Scientist: The target is a type II toxin-antitoxin system death-on-curing family toxin from a Verrucomicrobiota bacterium: MSESPFLYLTVEQIQALHAIAIEEFGGRPGLMDASNLQMAARVPYDVWLLDGGDIWEQAAAYAYSITHHPPYHDGNKRTALACALAFLDINGCDQHNFDEGNLFEAIGWLAKHELSRRAFAQYLRDAYDGTRGTWGEDTPEG

The starting nanobody, numbered sequentially, is: EVQLVESGGGVVQPGGSLRLSCVASRIIFRFGILAWYRQTPGNQRDWLATITPDSDTKYADSVKGRFTVSRDNAKNTVYLQMNSLRPEDTALYYCRDLIFKYWGQGTLVTVSS

Here is the predicted structure of the unmutated complex.
Amino acid sequence: MSESPFLYLTVEQIQALHAIAIEEFGGRPGLMDASNLQMAARVPYDVWLLDGGDIWEQAAAYAYSITHHPPYHDGNKRTALACALAFLDINGCDQHNFDEGNLFEAIGWLAKHELSRRAFAQYLRDAYDGTRGTWGEDTPEG
Amino acid sequence: EVQLVESGGGVVQPGGSLRLSCVASRIIFRFGILAWYRQTPGNQRDWLATITPDSDTKYADSVKGRFTVSRDNAKNTVYLQMNSLRPEDTALYYCRDLIFKYWGQGTLVTVSS
């Protein structure tokens, strides 16, 4: 992803996050579909390149790709959340106050097509800011 | 078991330079994504810079142009080169792995006028 100002997860890092998810939450380990894994690693870059997607839309693209085109036998929803959050972290968006239970519930809605990718991106942004969508009102470092 | 160890902190005058080191375990260095943070008393840890295994980097605006992160794969080590140091750079500096979520112990940097 040589032209993007963002850092991206590799296939190997997505697999590490999946292994962590299986260890913590259980389920059948193992890769079900290698093409879906390669897609998950690429789609966030394509969102930036083709659509001008911001960090939140790219994070949501990880989650969307993994839930709708599952790479693994089990643990896809947990892996989707972990990848979205790791992408935010590696790009400097600390989420020390995230309620991961609430985010995982939203992942469930995303997986069922009850929440759009764009709405999930906004949900991530709102959860990070801790406000009801007023992103710039309190200047970041006050 | 120790996964990340920072070193290289110390006392330096304003305008000076300092290089911090973070030695990682083989597994963390190969599969992790390493980042530098800093913390002043009473505040959250602030992200400064990230480096990937492929040596791609990203910096916080507050340090861009003054700080450089690099890696030495032969030594499983990531460096933070800090130039043009200011008193407000005084902090405890941490190395962190963003995949497995390990933190180092921190190394203290003091920039005193």
């Amino acid at each position: 992803m040589s032209e993007s100002p963002f850092l991206y997860l590799t296939v190997e890092q997505i697999q590490a996050l999946h292994a962590i998810a299986i260890e913590e939450f259980g389920g059948r380990p193992g890769l079900m579909d290698a093409s879906n894994l390669q897609m998950a690693a690429r789609v966030p870059y394509d969102v930036w390149l083709l659509d001008g997607g911001d960090i939140w839309e790219q994070a949501a693209a990880y989650a969307y790709s993994i839930t709708h085109h599952p790479p693994y036998h089990d643990g896809n929803k947990r892996t989707a959340l972990a990848c979205a959050l790791a992408f935010l972290d590696i790009n400097g968006c600390d989420q020390h106050n995230f309620d991961e239970g609430n985010l995982f519930e939203a992942i469930g809605w995303l997986a069922k097509h009850e929440l759009s990718r764009r709405a999930f991106a906004q949900y991530l942004r709102d959860a990070y800011d801790g406000t009801r969508g007023t992103w710039g009102e309190d200047t970041p470092e006050g | 078991e120790v996964q990340l160890v920072e070193s290289g902190g110390g006392v330096v005058q304003p305008g000076g330079s300092l290089r911090l080191s973070c030695v990682a375990s083989r597994i963390i260095f190969r599969f992790g994504i390493l980042a530098w943070y800093r913390q002043t008393p009473g505040n959250q840890r602030d992200w400064l810079a990230t480096i990937t295994p492929d040596s791609d980097t990203k910096y916080a605006d507050s340090v861009k142009g003054r700080f450089t992160v690099s890696r030495d794969n032969a030594k499983n080590t990531v460096y933070l080169q800090m130039n043009s140091l200011r008193p407000e750079d005084t902090a405890l500096y941490y190395c962190r792995d963003l995949i497995f979520k390990y933190w180092g112990q921190g190394t203290l940097v003091t920039v005193s006028s």

Colleague: All structures and effects on binding here are computed predictions, not measurements.

Scientist: Suppose I introduce Phe31Trp, Asp54Glu and Asp56Leu into the binder. Phe31 in CDR1 grazes target Glu12 and Gln13; in CDR2, Asp54 has no lasting contact and Asp56 brushes target Leu7. What happens to binding?

Colleague: Predicted binding increases greatly, making this mutant the incumbent, the design that further mutations build on. Trp31 rests against target Glu12, while Glu54 and Leu56 only brush target Thr10 and Leu7, respectively. The binder shifts, and its Lys101 loses a salt bridge to target Asp89. Closer packing at 31 or removing a charge beside Leu7 may help, but no mutation can be credited alone.

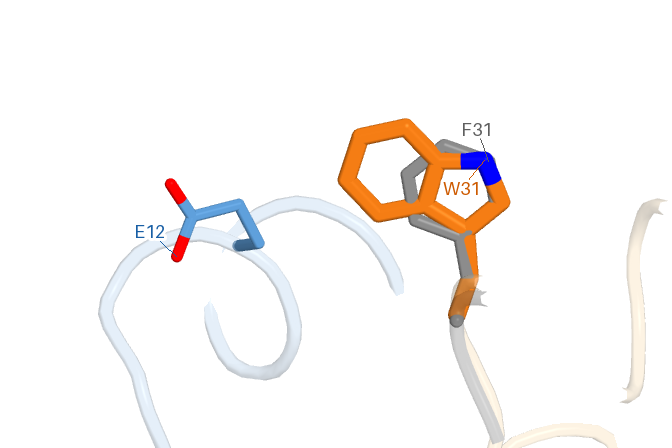
Phe31Trp beside target Glu12, with the old side chain gray, the new one orange and the target blue. The close-ups each come from a single predicted structure, whose polar contacts are dashed; the discussion ignores those that don't recur across predictions.

Scientist: Binder Thr50 in CDR2 sits against target Leu7 and Ile90 and hydrogen-bonds to the Ile90 backbone. Is Thr50Gly better, worse or the same as the incumbent?

Colleague: Far worse in the prediction, with no reliable bound arrangement. Glycine has no side chain for packing or hydrogen bonding, so it probably removes an anchor.

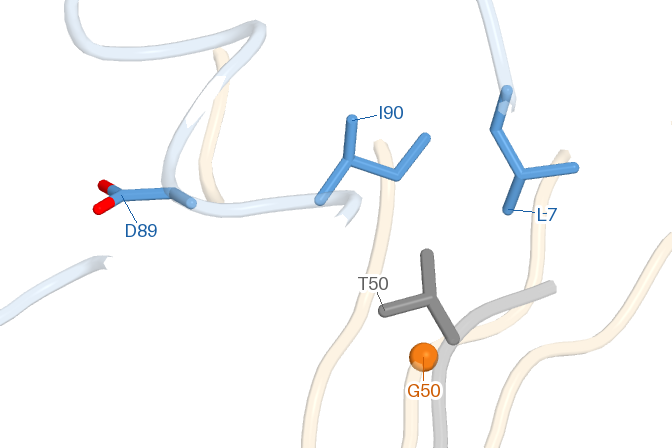
Thr50Gly with target Leu7, Asp89 and Ile90.

Scientist: Binder Leu34 in CDR1 has no stable contact with the target. If I introduce Leu34Met, does binding go down?

Colleague: No, it is predicted to hold about steady. Methionine doesn't engage the target either, which probably explains why this hydrophobic swap matters little. The incumbent keeps Leu34.

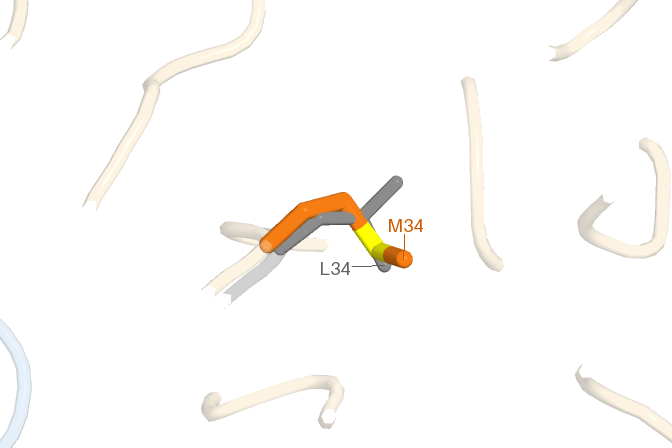
Leu34Met, with no target residue near enough to draw.

Scientist: Binder Gly32 grazes target Gln13. In CDR3, Ile99 lies against target Gln13 and Leu17, and Phe100 against target Ile20. Are Gly32Ile, Ile99Tyr and Phe100Ile together likely to be harmful?

Colleague: Yes, they are predicted to be very harmful. Tyr99 meets target Ala16, Leu17 and Ile20, but Ile32 has no lasting partner and Ile100 only skims target His96. The binder moves: its Leu98 leaves target Asp89, its Tyr37 packs against target Asp94, and its Gln44 hydrogen-bonds to target Arg132 and the Thr131 backbone. The bulkier tyrosine may displace its neighbor from Ile20, though the three effects can't be separated.

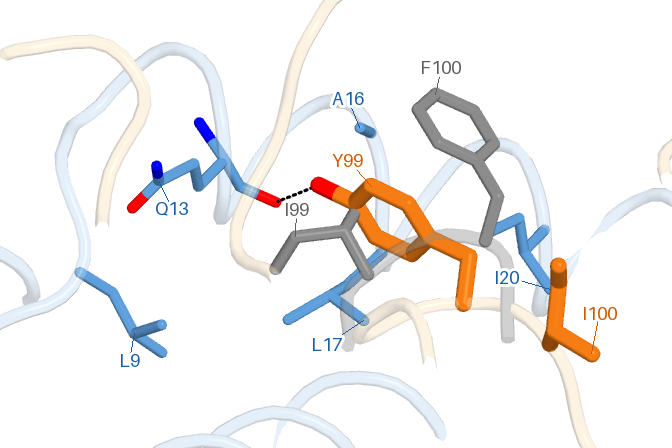
Ile99Tyr and Phe100Ile with target Leu9, Gln13, Ala16, Leu17 and Ile20.

Scientist: Binder Ser55 makes no consistent contact, and Leu98 in CDR3 presses on target Asp89 and Ile90. Up, down or flat: how do Ser55Gly and Leu98Pro affect binding?

Colleague: Up, by prediction, and both join the incumbent. The binder shifts, with Gly55 still free of the target and Pro98 against the same two residues. Proline restricts the backbone and might hold CDR3 in a useful shape, but this mutant doesn't separate it from the glycine.

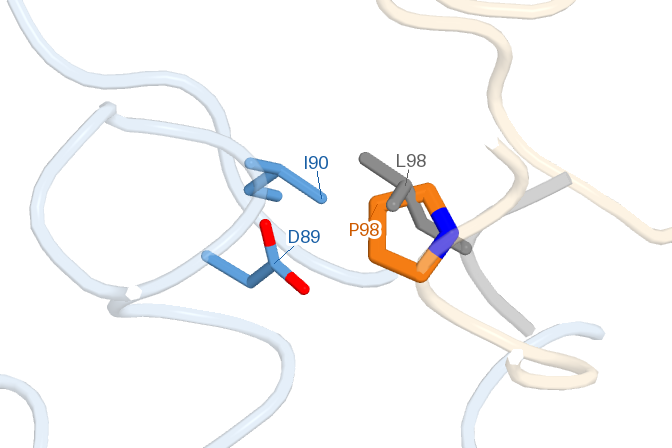
Leu98Pro with target Asp89 and Ile90.

Scientist: Binder Pro53 brushes target Gln13, Lys101 now forms a salt bridge with target Glu100, and Tyr102 has no regular partner. Does combining Pro53Lys, Lys101Glu and Tyr102Leu raise binding?

Colleague: It doesn't; it lowers predicted binding sharply. Lys53 and Leu102 make no lasting contact, and Glu101 puts a negative charge near target Glu100. That repulsion plausibly contributes, as might losing the proline. New contacts from binder Trp31 to target Gln13 and binder Tyr37 to target Asp94 don't compensate.

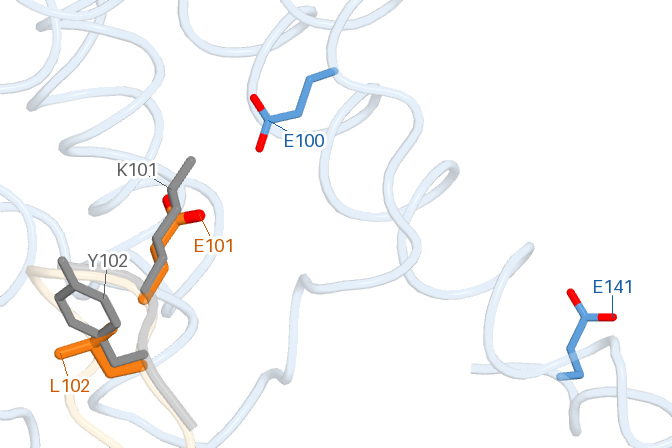
Lys101Glu and Tyr102Leu with target Glu100 and Glu141.

Scientist: Suppose I introduce Pro98Leu alone, restoring leucine where the binder's proline meets target Asp89 and Ile90. What happens?

Colleague: Predicted binding decreases greatly, so Pro98 stays. Leucine touches the same pair, but target Asp89 loses a hydrogen bond from binder Tyr37 and a salt bridge from binder Arg96. Binder Lys101 switches from target Glu100 to Asp89. In this background, proline seems to matter through the arrangement of surrounding residues.

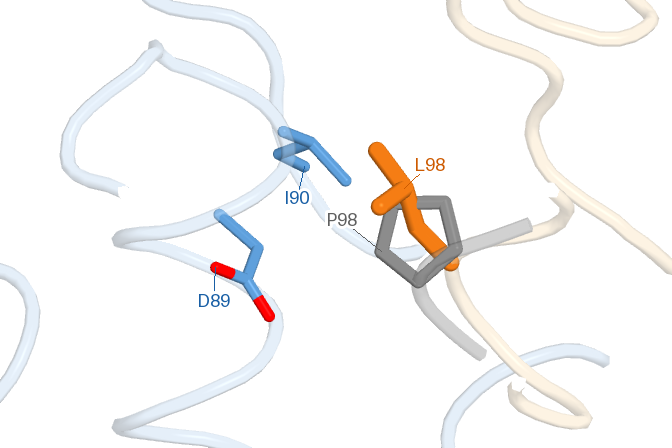
Pro98Leu with target Asp89 and Ile90.

Scientist: Binder Thr52 in CDR2 leans on target Leu7. Is Thr52Gly better, worse or the same?

Colleague: Far worse, as modelled, and the binder has no convincing placement. Losing the packing against Leu7 is a likely cause, and glycine may also loosen the loop.

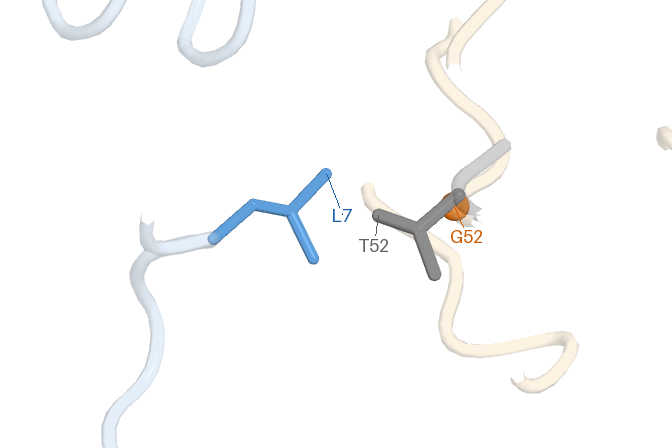
Thr52Gly with target Leu7.

Scientist: Binder Leu56 skims target Leu7, while Phe100 rests on target Ile20. If I introduce Leu56Ile and Phe100Gln, does binding go down?

Colleague: Yes, predicted binding drops. Ile56 skims Leu7 as before, but Gln100 hardly reaches Ile20, and added packing of binder Trp31 against target Ala16 doesn't rescue it. A polar amide probably covers that hydrophobic spot less well than a ring, though Ile56 could share the blame.

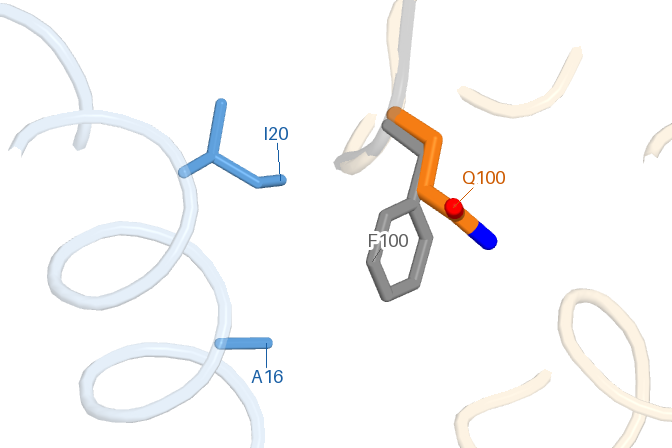
Phe100Gln with target Ala16 and Ile20.

Scientist: Is Thr52Ser, at the binder threonine that contacts target Leu7, likely to be harmful?

Colleague: Yes, the computed loss is large. Ser52 no longer holds Leu7, and binder Ile33 comes off target Gln13, although binder Trp31 gains contacts with target Gln13 and Ala16, and binder Tyr37 with target Asp94. Serine keeps the hydroxyl, so threonine's methyl group appears to be the important part.

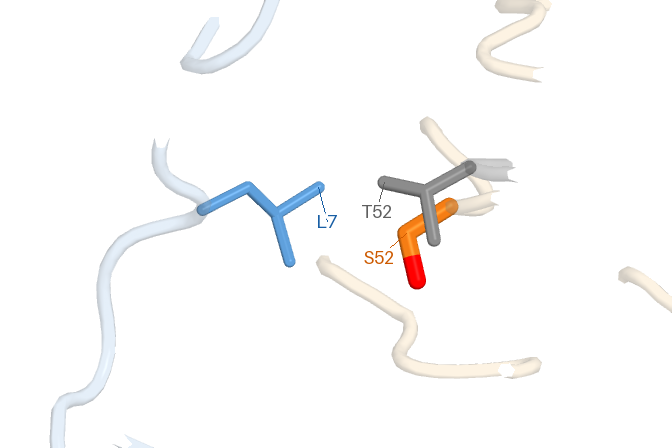
Thr52Ser with target Leu7.

Scientist: Binder Trp31 lies against target Glu12. Up, down or flat for Trp31Ile?

Colleague: Up, in the prediction, and this becomes the incumbent. Ile31 packs against target Glu12 and Gln13, with a backbone hydrogen bond to Gln13. Binder Tyr37 gains packing against target Asp94, while binder Lys101 loses its bridge to target Glu100. The smaller, branched side chain may let CDR1 settle closer to this helix.

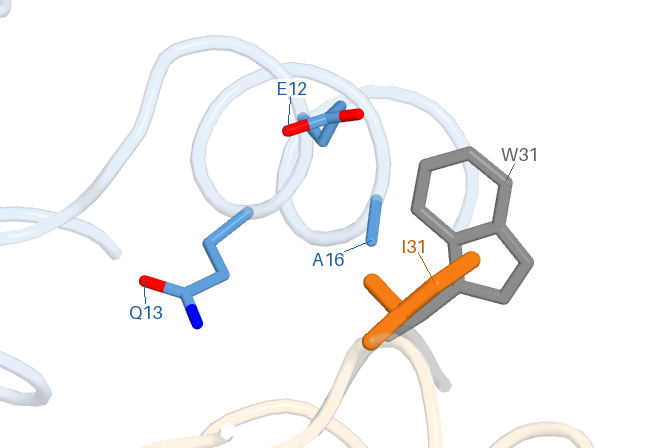
Trp31Ile with target Glu12, Gln13 and Ala16.

Scientist: Binder Thr52 touches target Leu7, and binder Lys58 lies along target Leu7 and Asn91 while hydrogen-bonding to the target's Pro5 backbone. Tell me whether Thr52Asp with Lys58Gln raises binding.

Colleague: It doesn't; modelled binding falls steeply. Gln58 keeps the Pro5 bond and Leu7 contact but loses Asn91, and Asp52 disengages. A carboxylate is a poor partner for leucine, which fits the other losses at 52, but the mutation at 58 may also cost something.

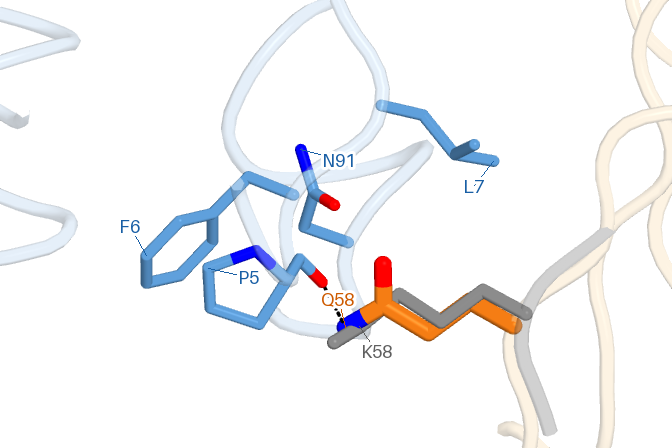
Lys58Gln with target Pro5, Phe6, Leu7 and Asn91.

Scientist: Binder Pro98 still sits on target Asp89 and Ile90. What happens if I introduce Pro98Leu now, with Ile31 present?

Colleague: Predicted binding stays about the same, and the incumbent keeps proline. Leucine again contacts both residues, and binder Tyr37 and Arg96 again lose their bonds to Asp89, so those losses alone can't explain the earlier drop. Proline's value apparently depends on residue 31, for reasons the contacts don't settle.

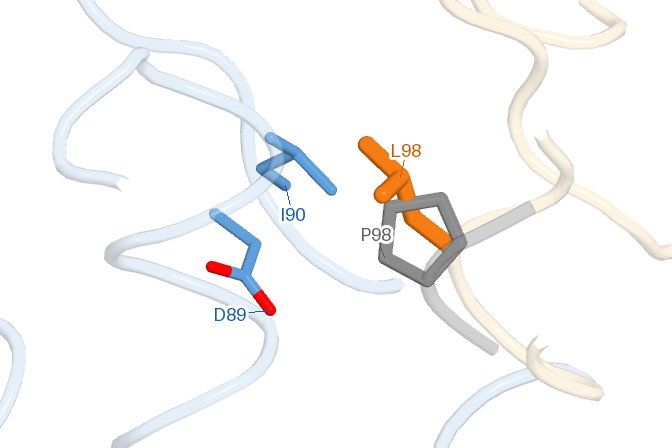
Pro98Leu beside target Asp89 and Ile90.

Scientist: In CDR3, Pro98 meets target Asp89 and Ile90, Ile99 meets target Gln13 and Leu17, and Phe100 now covers target Ala16 and Ile20. Is the mutant with Pro98Phe, Ile99Trp and Phe100Arg better, worse or the same?

Colleague: Predicted to be far worse. Phe98 moves onto target Leu9, Gln13 and Leu17, with a backbone hydrogen bond to target Gln95. Trp99 takes over target Ala16, Leu17 and Ile20, Arg100 merely grazes target His96, and binder Arg96 gains a bridge to target Asp94. As with Tyr99, extra bulk may push the loop out of register, though no single mutation is isolated.

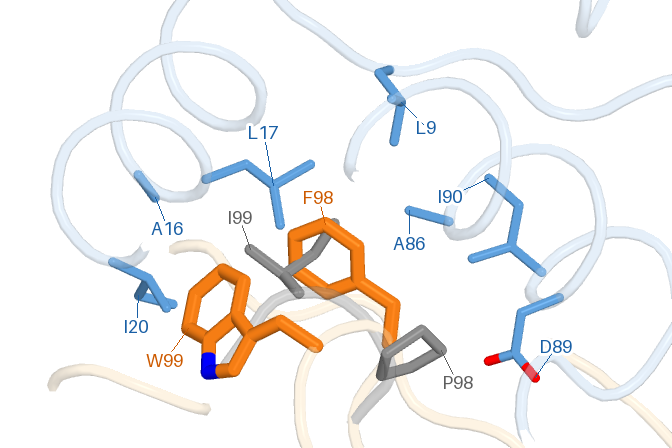
Pro98Phe and Ile99Trp with target Leu9, Ala16, Leu17, Ile20, Ala86, Asp89 and Ile90.

Scientist: Binder Ile33 contacts target Gln13 and Ile90, and binder Arg96 pairs with target Asp89. If I introduce Ile33Val and Arg96Gly, does binding go down?

Colleague: No, computed binding holds roughly steady, and the incumbent stands. Val33 keeps only Ile90, and Gly96 has no partner. The salt bridge and that Gln13 contact look dispensable, unless the two mutations offset each other.

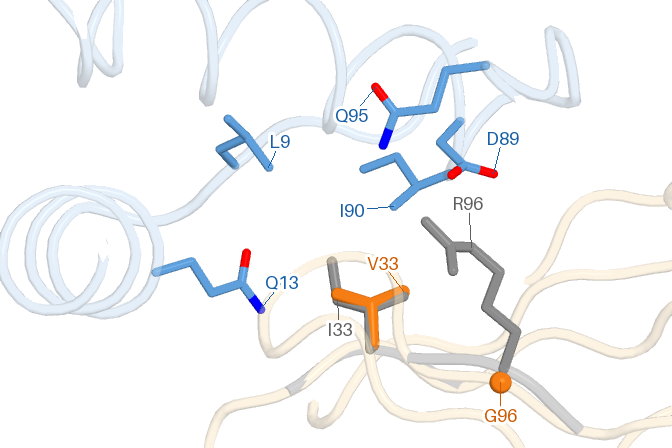
Ile33Val and Arg96Gly with target Leu9, Gln13, Asp89, Ile90 and Gln95.

Scientist: Binder Phe100 spans target Ala16 and Ile20. Is Phe100Ile by itself likely to be harmful?

Colleague: Yes, weaker binding is expected. Isoleucine keeps Ile20 but loses Ala16. Being hydrophobic seems insufficient here; the broad ring probably does better at spanning two residues a helical turn apart.

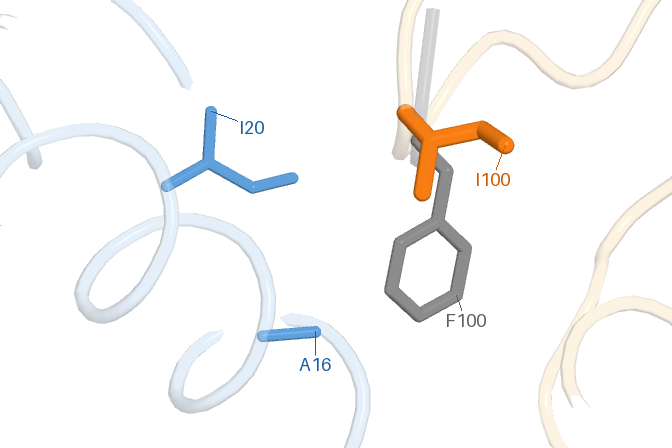
Phe100Ile with target Ala16 and Ile20.

Scientist: Binder Ile31 packs against target Glu12 and Gln13, with a backbone hydrogen bond to the latter. Glu54 brushes target Thr10, and Arg96 bridges to target Asp89. Up, down or flat for Ile31Val, Glu54Ala and Arg96Lys?

Colleague: About flat, by prediction, so none is carried forward. Val31 keeps Glu12 and the hydrogen bond but loses the Gln13 packing, Ala54 is out of contact, and Lys96 bridges to target Asp89 and Asp94. The similar chemistry at 31 and 96 probably preserves what matters.

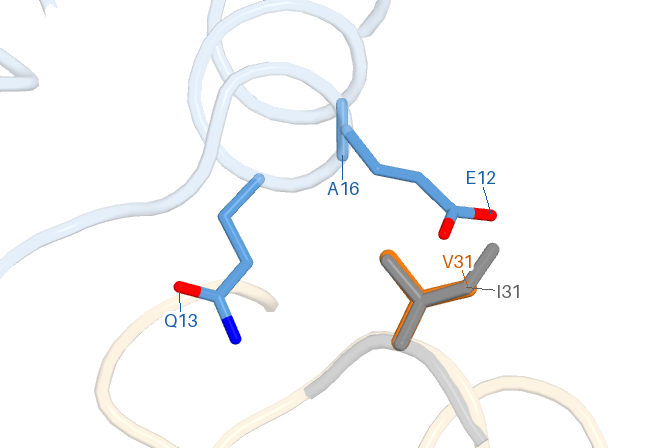
Ile31Val with target Glu12, Gln13 and Ala16.

Scientist: Which design is best overall?

Colleague: The incumbent with Phe31Ile, Asp54Glu, Ser55Gly, Asp56Leu and Leu98Pro, which is predicted to bind far better than the start: EVQLVESGGGVVQPGGSLRLSCVASRIIFRIGILAWYRQTPGNQRDWLATITPEGLTKYADSVKGRFTVSRDNAKNTVYLQMNSLRPEDTALYYCRDPIFKYWGQGTLVTVSS

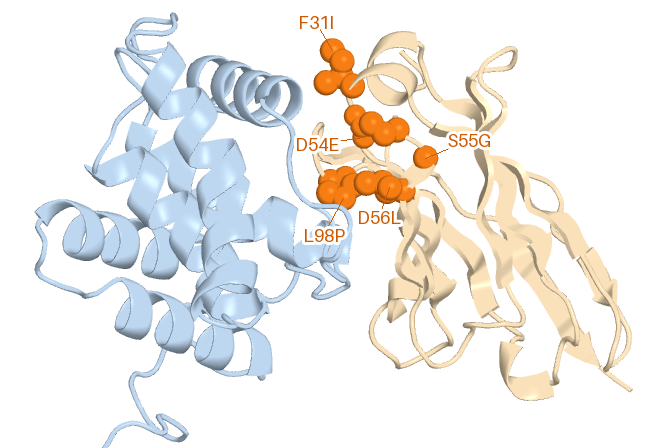
The final complex, with the target pale blue, the binder pale orange and side chains that differ from the start as orange spheres.

Scientist: What does this target want from a binder?

Colleague: The predictions favor close coverage of two largely hydrophobic patches. At target Leu7 and Ile90, they favor threonine at binder positions 50 and 52: the first packs and hydrogen-bonds to the target backbone, and even serine can't replace the second. Binder Ile33, Lys58 and framework Tyr37 and Trp47 make surrounding contacts, though none is tested alone. Proline at 98 helps in one background and matches leucine in another.

Along the target helix from Glu12 to Ile20, they favor a compact, branched side chain at binder position 31 and phenylalanine at 100, with Ile99 retained against target Leu17. Positions 34, 54 and 96 appear more tolerant. The things to avoid are trimming either threonine, replacing the ring at 100 and, judging only from combined mutations, large aromatics at 98 or 99 and negative charges at 52 or 101.